Q: What is the target?

A: It is a protein annotated as Bacteriocin-protection, YdeI or OmpD-Associated, or possibly one domain of it.

Q: Here is its sequence: MVDYSKLKRAINPMPEDVEERLIKENLMELYRKRPPYQQNDYLGWILKAKRPETREKRINQMIEELRSGNKYMGMDYRAK

The starting design is a 79-residue minibinder: GSLDSEEMLALLAFLHKRVRAGINEARKKSKSGRVTANTIEDVVKAVLKENGADGFNEFFEIIHFAVLEEVKAEQAAAQ

Here is the predicted structure of the unmutated complex.
């Protein structure tokens, strides 16, 4: 059962490495077209990575999902 | 009326349970036994609307996040 008393709703700032990668890959427009909850949850997920290796994997996964438009957080998804 | 903290937590738990029931129904109708992230979003929105809770954006985010993680873990375990 989910413990709602510990849920935190934060607006996550975009880290410089994520911003640079989205610009380099020309994916910022596709990122901004995702629903706001997806944008914020991607950033929270990346920021929670403790190890640089994990952080890079999460950034790469977001990039791949944005480019294909057919995944969100590893689940099948059809982007508009 | 207005909701206090205990009423808010109880409403979130009720809505979460309703969303899970809707997801489980969608899984039964799916040939793969899996749902997409689009289906999860749609079910959360529908349950919130049916229960007059769609005006609270944080309710959507809280419930959607929790349900997505649950369903993703379940579908990963089934592979």
């Amino acid at each position: 059962m989910v413990d709602y008393s510990k849920l935190k709703r934060a607006i996550n700032p975009m880290p410089e490495d994520v911003e640079e990668r989205l610009i380099k890959e020309n994916l910022m427009e596709l990122y901004r077209k995702r629903p706001p909850y997806q944008q914020n949850d991607y950033l929270g997920w990346i920021l929670k990575a403790k190890r640089p290796e994990t952080r890079e994997k999460r950034i790469n996964q977001m990039i791949e999902e944005l480019r294909s438009g057919n995944k969100y957080m590893g689940m099948d998804y059809r982007a508009k | 009326g207005s909701l206090d903290s205990e009423e808010m937590l109880a409403l979130l738990a009720f809505l979460h349970k309703r969303v899970r029931a809707g997801i489980n129904e969608a899984r039964k109708k799916s040939k793969s036994g899996r749902v997409t992230a689009n289906t999860i979003e749609d079910v959360v929105k529908a349950v919130l609307k049916e229960n007059g809770a769609d005006g609270f954006n944080e309710f959507f985010e809280i419930i959607h996040f929790a349900v997505l993680e649950e369903v993703k873990a379940e579908q990963a375990a089934a592979q």

Where do they meet?

A: The target's site spans its N-terminal loop from Val2 to Arg9, Tyr37 on a helix, and a loop from Tyr72 to Arg78. All structures and binding outcomes here are predictions from modeled interfaces, not measurements.

Q: Does Ala37Leu/Ala66Phe/Gln75Trp in the binder reduce binding?

A: Yes, predicted binding falls sharply. On helix 2, Leu37 loses alanine's backbone hydrogen bond with target Asp76. Phe66 and Trp75 add packing from helix 3, apparently too little to offset this and other lost contacts.

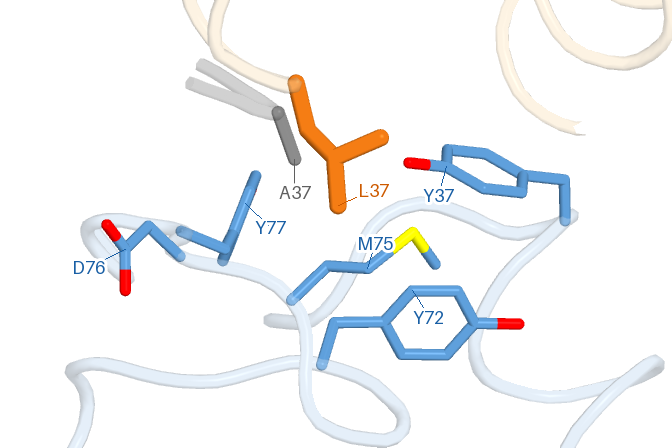
Ala37Leu near target Tyr72, Asp76 and Tyr77, with the old side chain gray, the new orange and target residues blue. Dashes in these pictures mark polar contacts in a single prediction; a bond that most other predictions lack is treated as absent in the text.

Q: Say we put Glu41Asp/Phe65Tyr/Glu70Trp into the starting design. Gain, loss, or no real change?

A: A predicted loss. Asp41 keeps helix 2's hydrogen bond to target Tyr37, and Tyr65 gains packing against target Leu7 and Arg9. However, Trp70 finds no steady partner, and helix 1 loses some contact with the target's N-terminal loop.

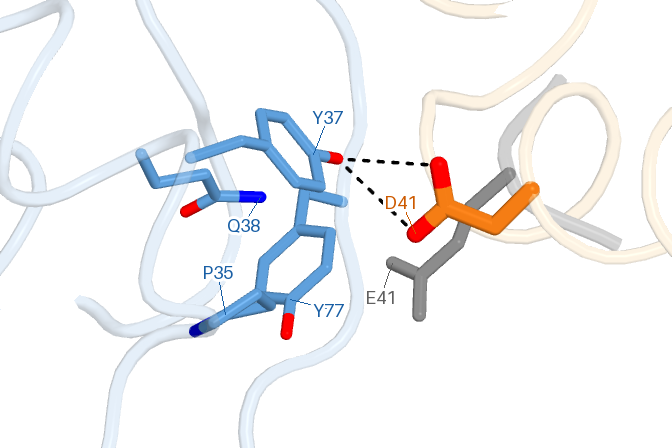
Glu41Asp beside target Tyr37 and Gln38.

Q: Tell me what Val35Phe/Asn38Met/Lys72Phe does to affinity.

A: It greatly lowers predicted affinity, leaving no reliable pose. Asn38 on helix 2 and Lys72 on helix 3 normally hydrogen-bond to the target backbone at Arg78 and Met73, respectively. Neither new side chain can donate such a bond, which may contribute.

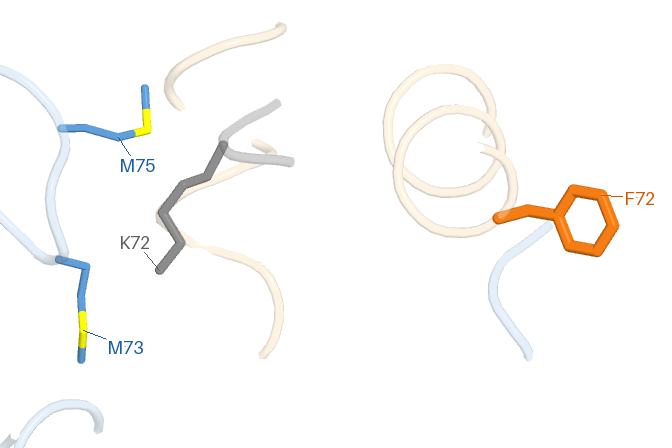
Lys72Phe, overlaid on the earlier pose, near target Met73 and Met75.

Q: Should I expect His16Tyr/Asn38Asp/His64Phe to leave binding intact, or change it?

A: Expect a large change for the worse, with the binder's placement uncertain. The original histidines contact target Val2, Tyr4 and Tyr37. Aspartate resembles Asn38 in shape but lacks its amide donor, plausibly costing the bond to target Arg78.

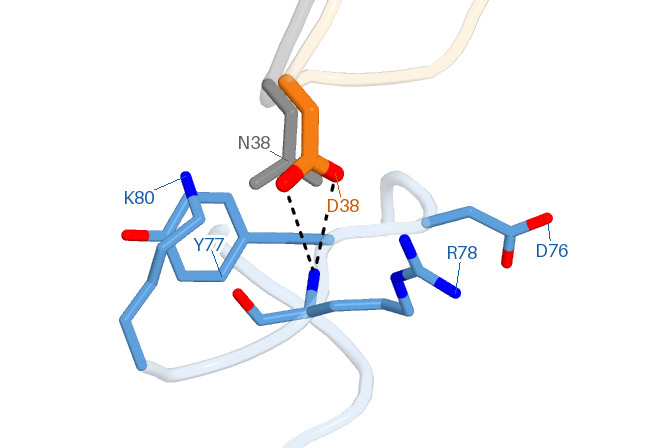
Asn38Asp near target Tyr77 and Arg78.

Q: Does Asn38Leu/Asn57Asp/Phe60Val leave binding unchanged?

A: No, predicted binding drops steeply, and no dependable complex emerges. Loop residue Asn57 has no steady contact to lose. Likelier causes are removing Asn38's amide and the Phe60 ring, which rests against target Tyr37 from helix 3.

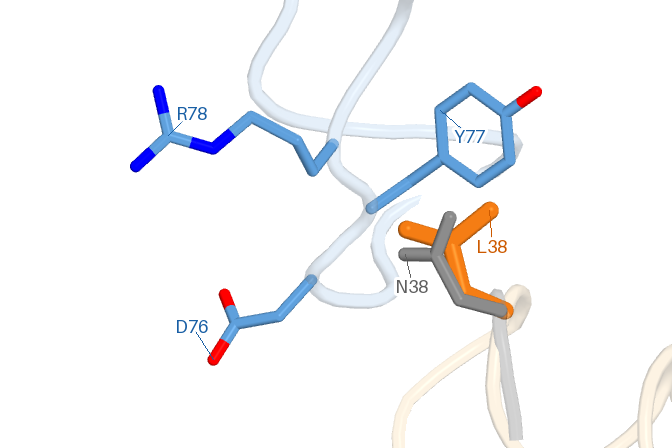
Asn38Leu, overlaid on the earlier pose, near target Tyr77 and Arg78.

Q: Is Ala13Tyr/Glu41Ala/His64Phe tolerated without loss of affinity?

A: No, much predicted affinity is lost. Tyr13 on helix 1 gains a hydrogen bond to target Tyr4's backbone, and Phe64 reaches target Tyr72. But Ala41 gives up glutamate's hydrogen bond and most packing with target Tyr37, which may outweigh those gains.

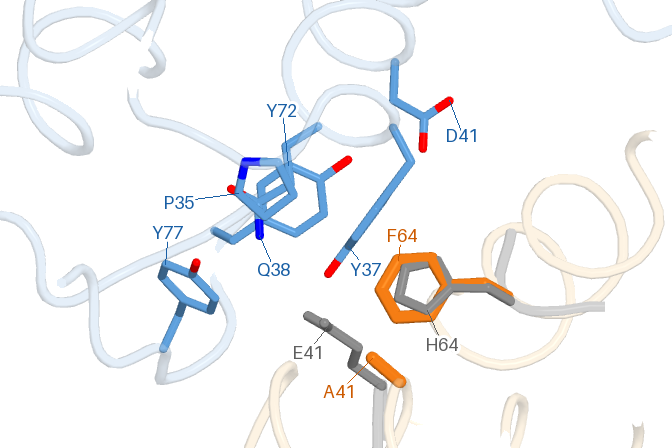
His64Phe/Glu41Ala around target Tyr37 and Tyr72.

Q: Does Leu12Phe/Glu58Ser/Glu61Leu reduce binding?

A: No, predicted binding holds about level, and the starting design stays. Phe12 adds contact with target Leu7, while Leu61 on helix 3 trades a salt bridge with target Arg9 for packing. That bridge seems dispensable, at least in this combination.

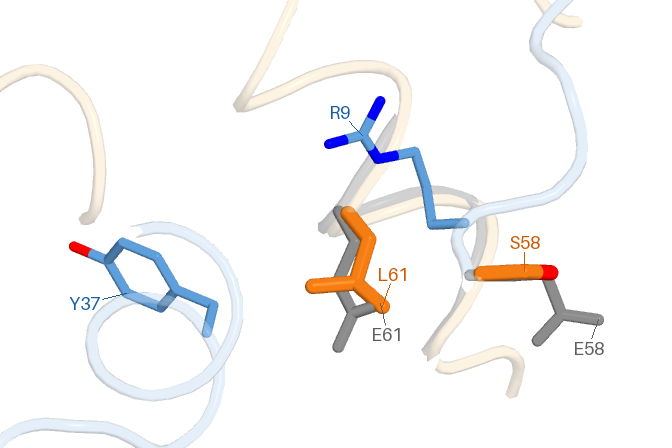
Glu61Leu/Glu58Ser near target Arg9 and Tyr37.

Q: Say we introduce Asp4Ser/Glu58Asp/Phe65Ala. Gain, loss, or no real change?

A: A predicted gain, making this the working design. Unlike glutamate, loop residue Asp58 lies against target Arg9, whose charge complements it. Ala65 removes a scarcely engaged ring from helix 3, and Ser4 makes no steady contact. No single mutation can take the credit.

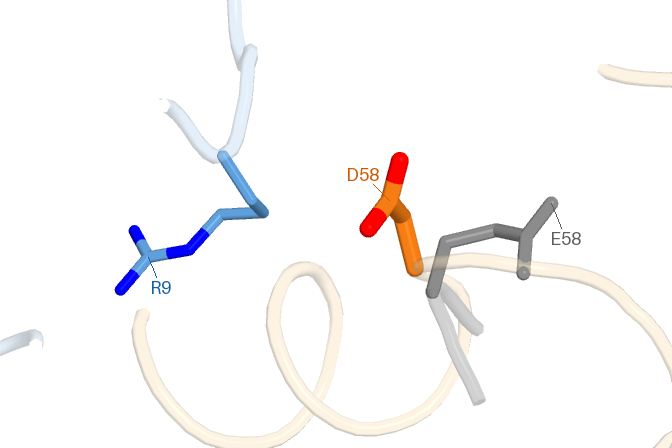
Glu58Asp beside target Arg9.

Q: What does Leu12Thr/Asn38Met/Lys72Leu do to this working design's affinity?

A: It lowers predicted affinity drastically, with no trustworthy pose. Losing the Asn38 and Lys72 hydrogen bonds is a plausible cause, and Thr12 offers less nonpolar surface for target Tyr4.

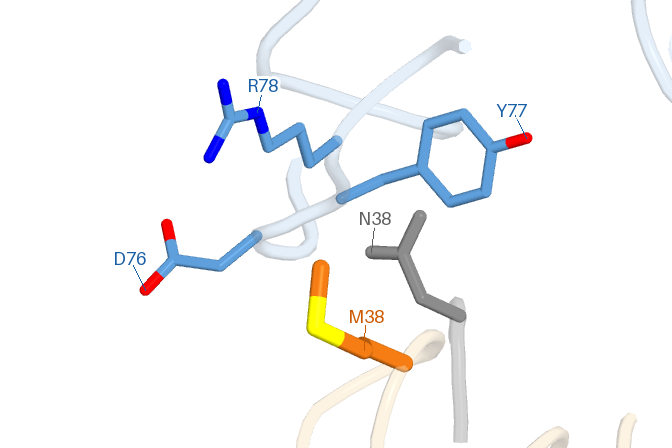
Asn38Met near target Asp76, Tyr77 and Arg78.

Q: Should I expect Ser4Asp/Leu11Phe/Asp58Glu to leave binding intact?

A: No, expect it to worsen greatly. Glu58 only grazes target Lys8, and both it and binder Ile62 lose packing with target Arg9. Binder positions 4 and 11 make no steady contact, so the shorter acid at 58 may matter.

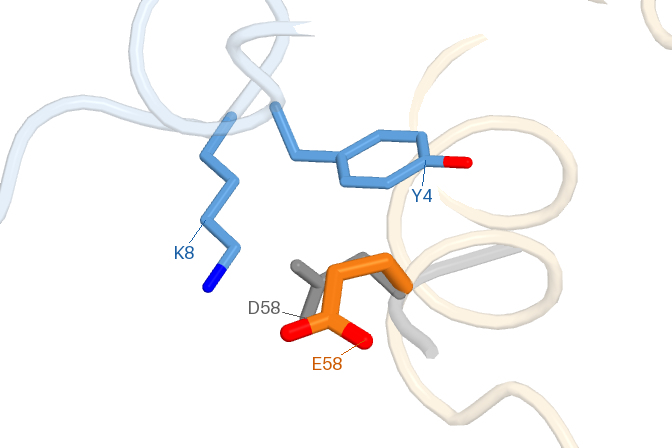
Asp58Glu near target Tyr4 and Lys8, with the old binder overlaid on the new pose.

Q: Does Ala13Phe/Ala37Lys/Ile62Ala leave binding unchanged?

A: No, predicted binding plunges, and the binder cannot be placed confidently. Ala62 shortens a helix 3 side chain that meets target Tyr4, Leu7 and Arg9, while Lys37 may crowd the backbone pairing with target Asp76.

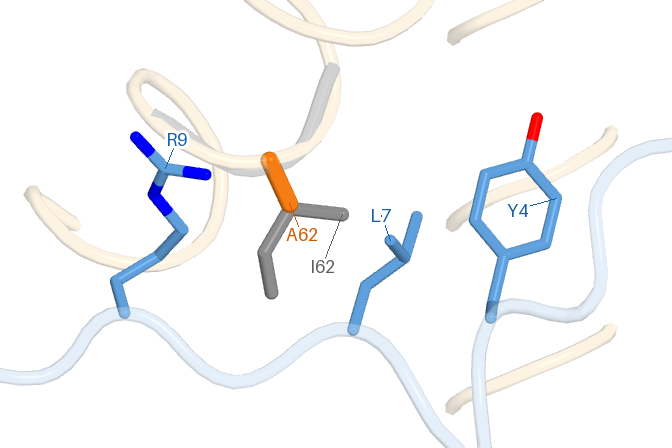
Ile62Ala, overlaid on the earlier pose, near target Tyr4, Leu7 and Arg9.

Q: Is Leu12Val/Asp58Trp/Ala65Thr tolerated without loss of affinity?

A: No, predicted affinity falls. Val12 still meets target Tyr4, and Thr65 gains a hydrogen bond to target Arg9. Trp58, however, abandons that arginine and merely brushes target Tyr4 and Leu7, perhaps a poor exchange.

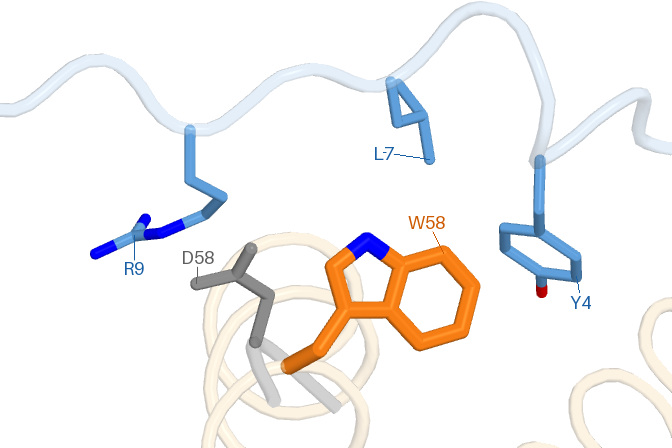
Asp58Trp near target Tyr4, Leu7 and Arg9.

Q: Does Leu12Gln/Phe60Pro/Lys72Ser reduce binding?

A: Yes, modeled binding weakens. The pose shifts: Gln12 and Pro60 meet target Leu7 instead of Tyr4 and Tyr37, and the short Ser72 loses target Met73 and Met75. Proline may also disturb helix 3.

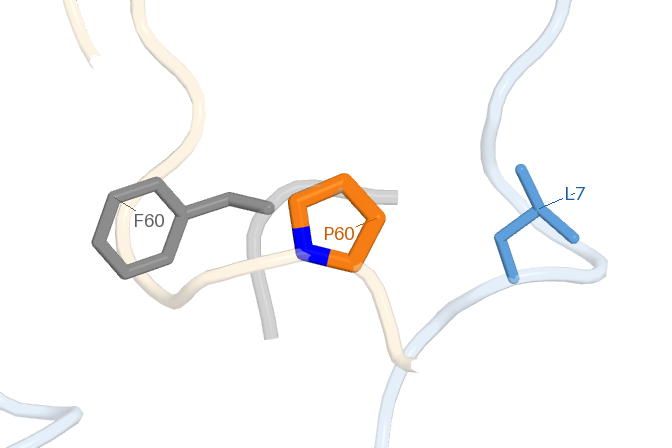
Phe60Pro near target Leu7, with the old binder overlaid on the new pose.

Q: Say we make Ile62Val/Ala65Gly/Glu70Asp. Gain, loss, or no real change?

A: A large predicted loss. Val62 keeps target Tyr4 but exchanges Leu7 and Arg9 for Lys8. The other two positions have little contact to lose, though glycine and aspartate could destabilize helix 3.

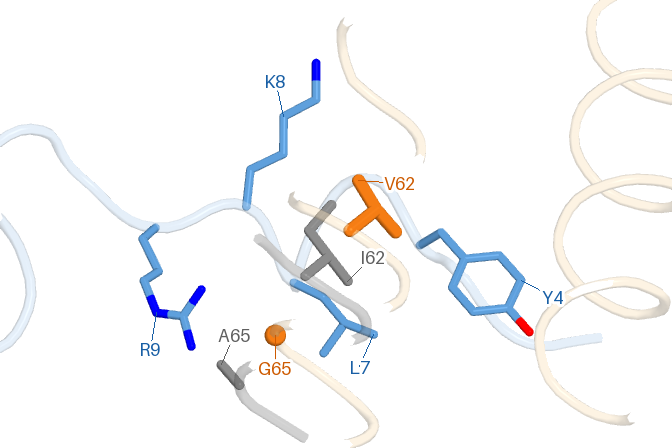
Ile62Val/Ala65Gly near target Tyr4, Leu7, Lys8 and Arg9.

Q: Tell me what Ser2Pro/Thr36Ser/Leu68Phe does to affinity.

A: It raises predicted affinity, and this becomes the working design. Phe68 on helix 3 adds target Met73 to its contacts with Tyr72 and Met75, and binder Ala37 also gains Met75. In the loops, Ser36 retains target Asp76 and Pro2 has no steady partner. An aromatic ring plausibly suits these methionines, though its effect is not isolated.

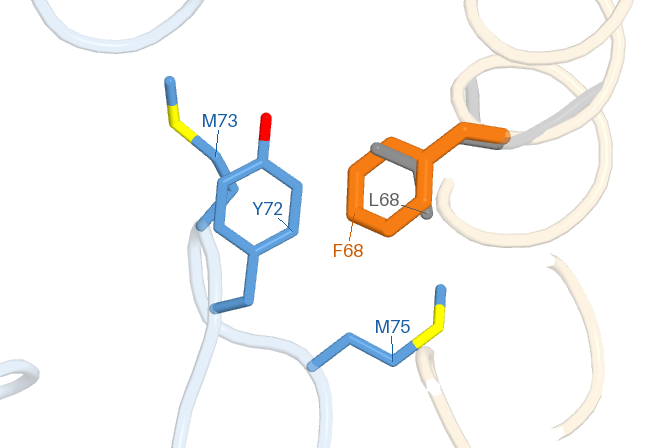
Leu68Phe against target Tyr72, Met73 and Met75.

Q: Should I expect Leu9Glu/Glu41Arg/Lys72Arg to leave binding intact, or change it?

A: Expect much weaker binding. Glu9 still meets target Tyr4, and both arginines keep their packing, but the hydrogen bonds to target Tyr37 and Met73 disappear. At binder position 72, positive charge alone seems insufficient.

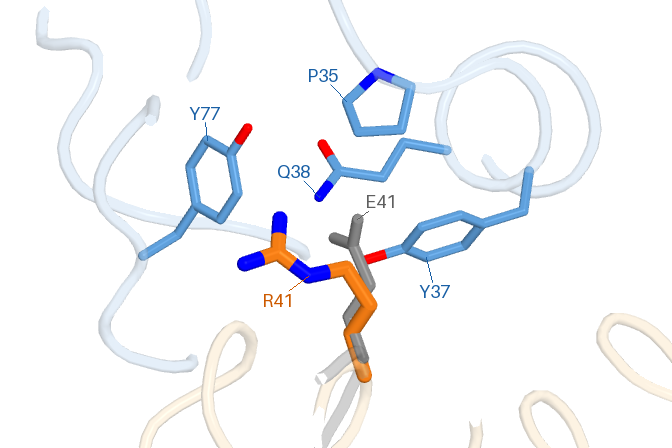
Glu41Arg beside target Tyr37 and Gln38.

Q: Does Asn38His/Phe68Tyr/Lys72Arg leave binding unchanged?

A: No, predicted binding falls heavily, without a reliable pose. Histidine and arginine can donate hydrogen bonds, but perhaps not with the geometry the target backbone requires. Tyr68 also adds a hydroxyl at a largely nonpolar contact.

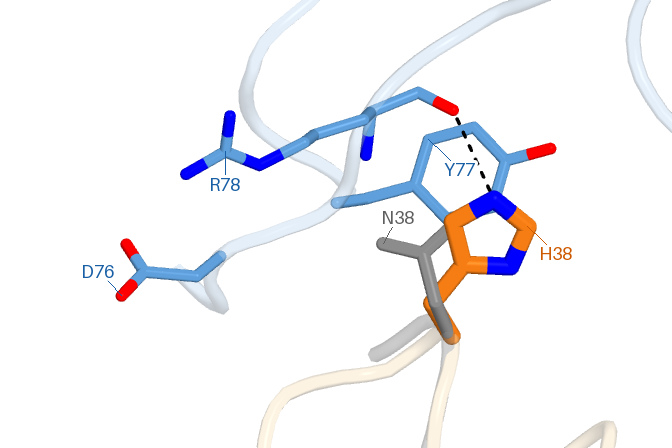
Asn38His near target Tyr77 and Arg78.

Q: Is Glu41Val/Ile62Asp/Phe68Ile tolerated without loss of affinity?

A: No, the predicted loss is large. Asp62 gains a salt bridge with target Arg9, but Val41 loses target Tyr37, and Ile68 trades target Tyr72 and Met73 for Tyr37. The new charge pair apparently cannot compensate.

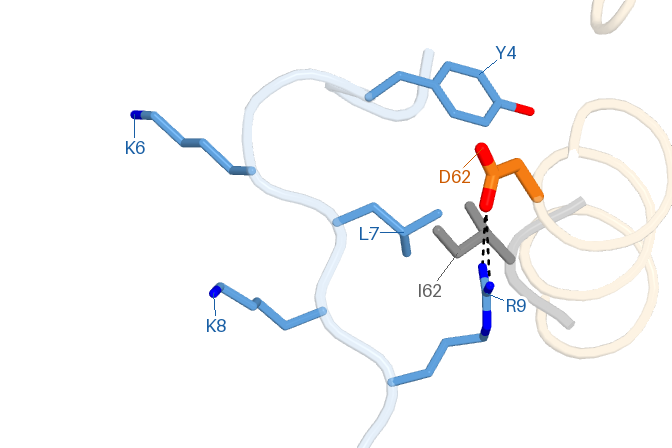
Ile62Asp near target Tyr4, Leu7 and Arg9.

Q: Does Ile40Leu/Asp58Asn/Phe60Glu reduce binding?

A: Yes, predicted binding drops sharply. Leu40 on helix 2 retains target Met75, but Glu60 loses the ring's contact with target Tyr37, and Asn58 has no steady partner. Binder Lys72's hydrogen bond also goes, and new salt bridges to target Arg9 and Asp76 bring no rescue.

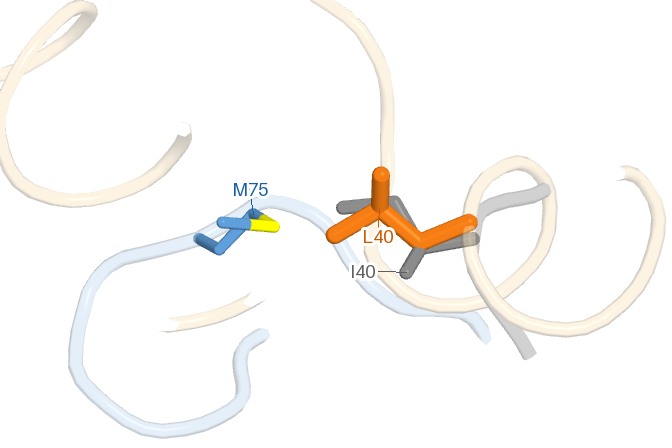
Ile40Leu beside target Met75.

Q: Which design is best overall?

A: The one carrying Asp4Ser/Glu58Asp/Phe65Ala and Ser2Pro/Thr36Ser/Leu68Phe, predicted to bind far better than the start: GPLSSEEMLALLAFLHKRVRAGINEARKKSKSGRVSANTIEDVVKAVLKENGADGFNDFFEIIHAAVFEEVKAEQAAAQ

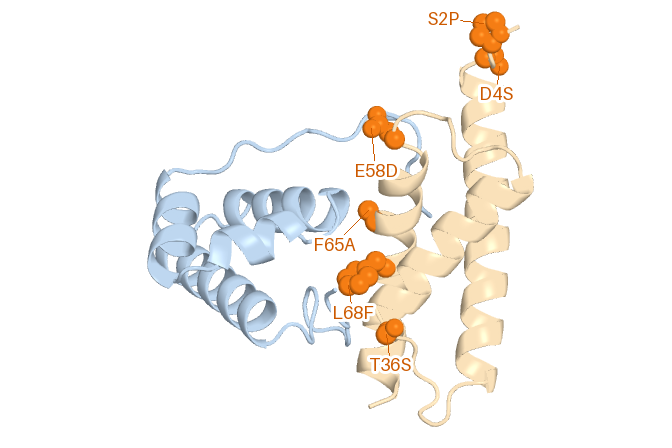
The final complex, with the target pale blue, the binder pale orange and side chains that differ from the start as orange spheres.

Q: What does this target want from a binder?

A: Because the mutations come in groups, individual preferences are inferences. Along the target's C-terminal loop, the predictions favor a small Ala37 pairing backbone to backbone, Asn38 and Lys72 donating hydrogen bonds, and nonpolar Ile40 and Phe68 against the methionine patch. Around target Tyr37, they favor the binder's Glu41 as a hydrogen-bond partner, with rings at 60 and 64.

For the target's N-terminal loop, they favor binder Ile62, nonpolar residues at 9 and 12, hydrogen-bonding His16, and possibly Asp58, although its contact ends up slight. They disfavor replacing Asn38, enlarging Ala37, shrinking Ile62, or sacrificing established packing and side-chain hydrogen bonds for extra bulk or salt bridges elsewhere.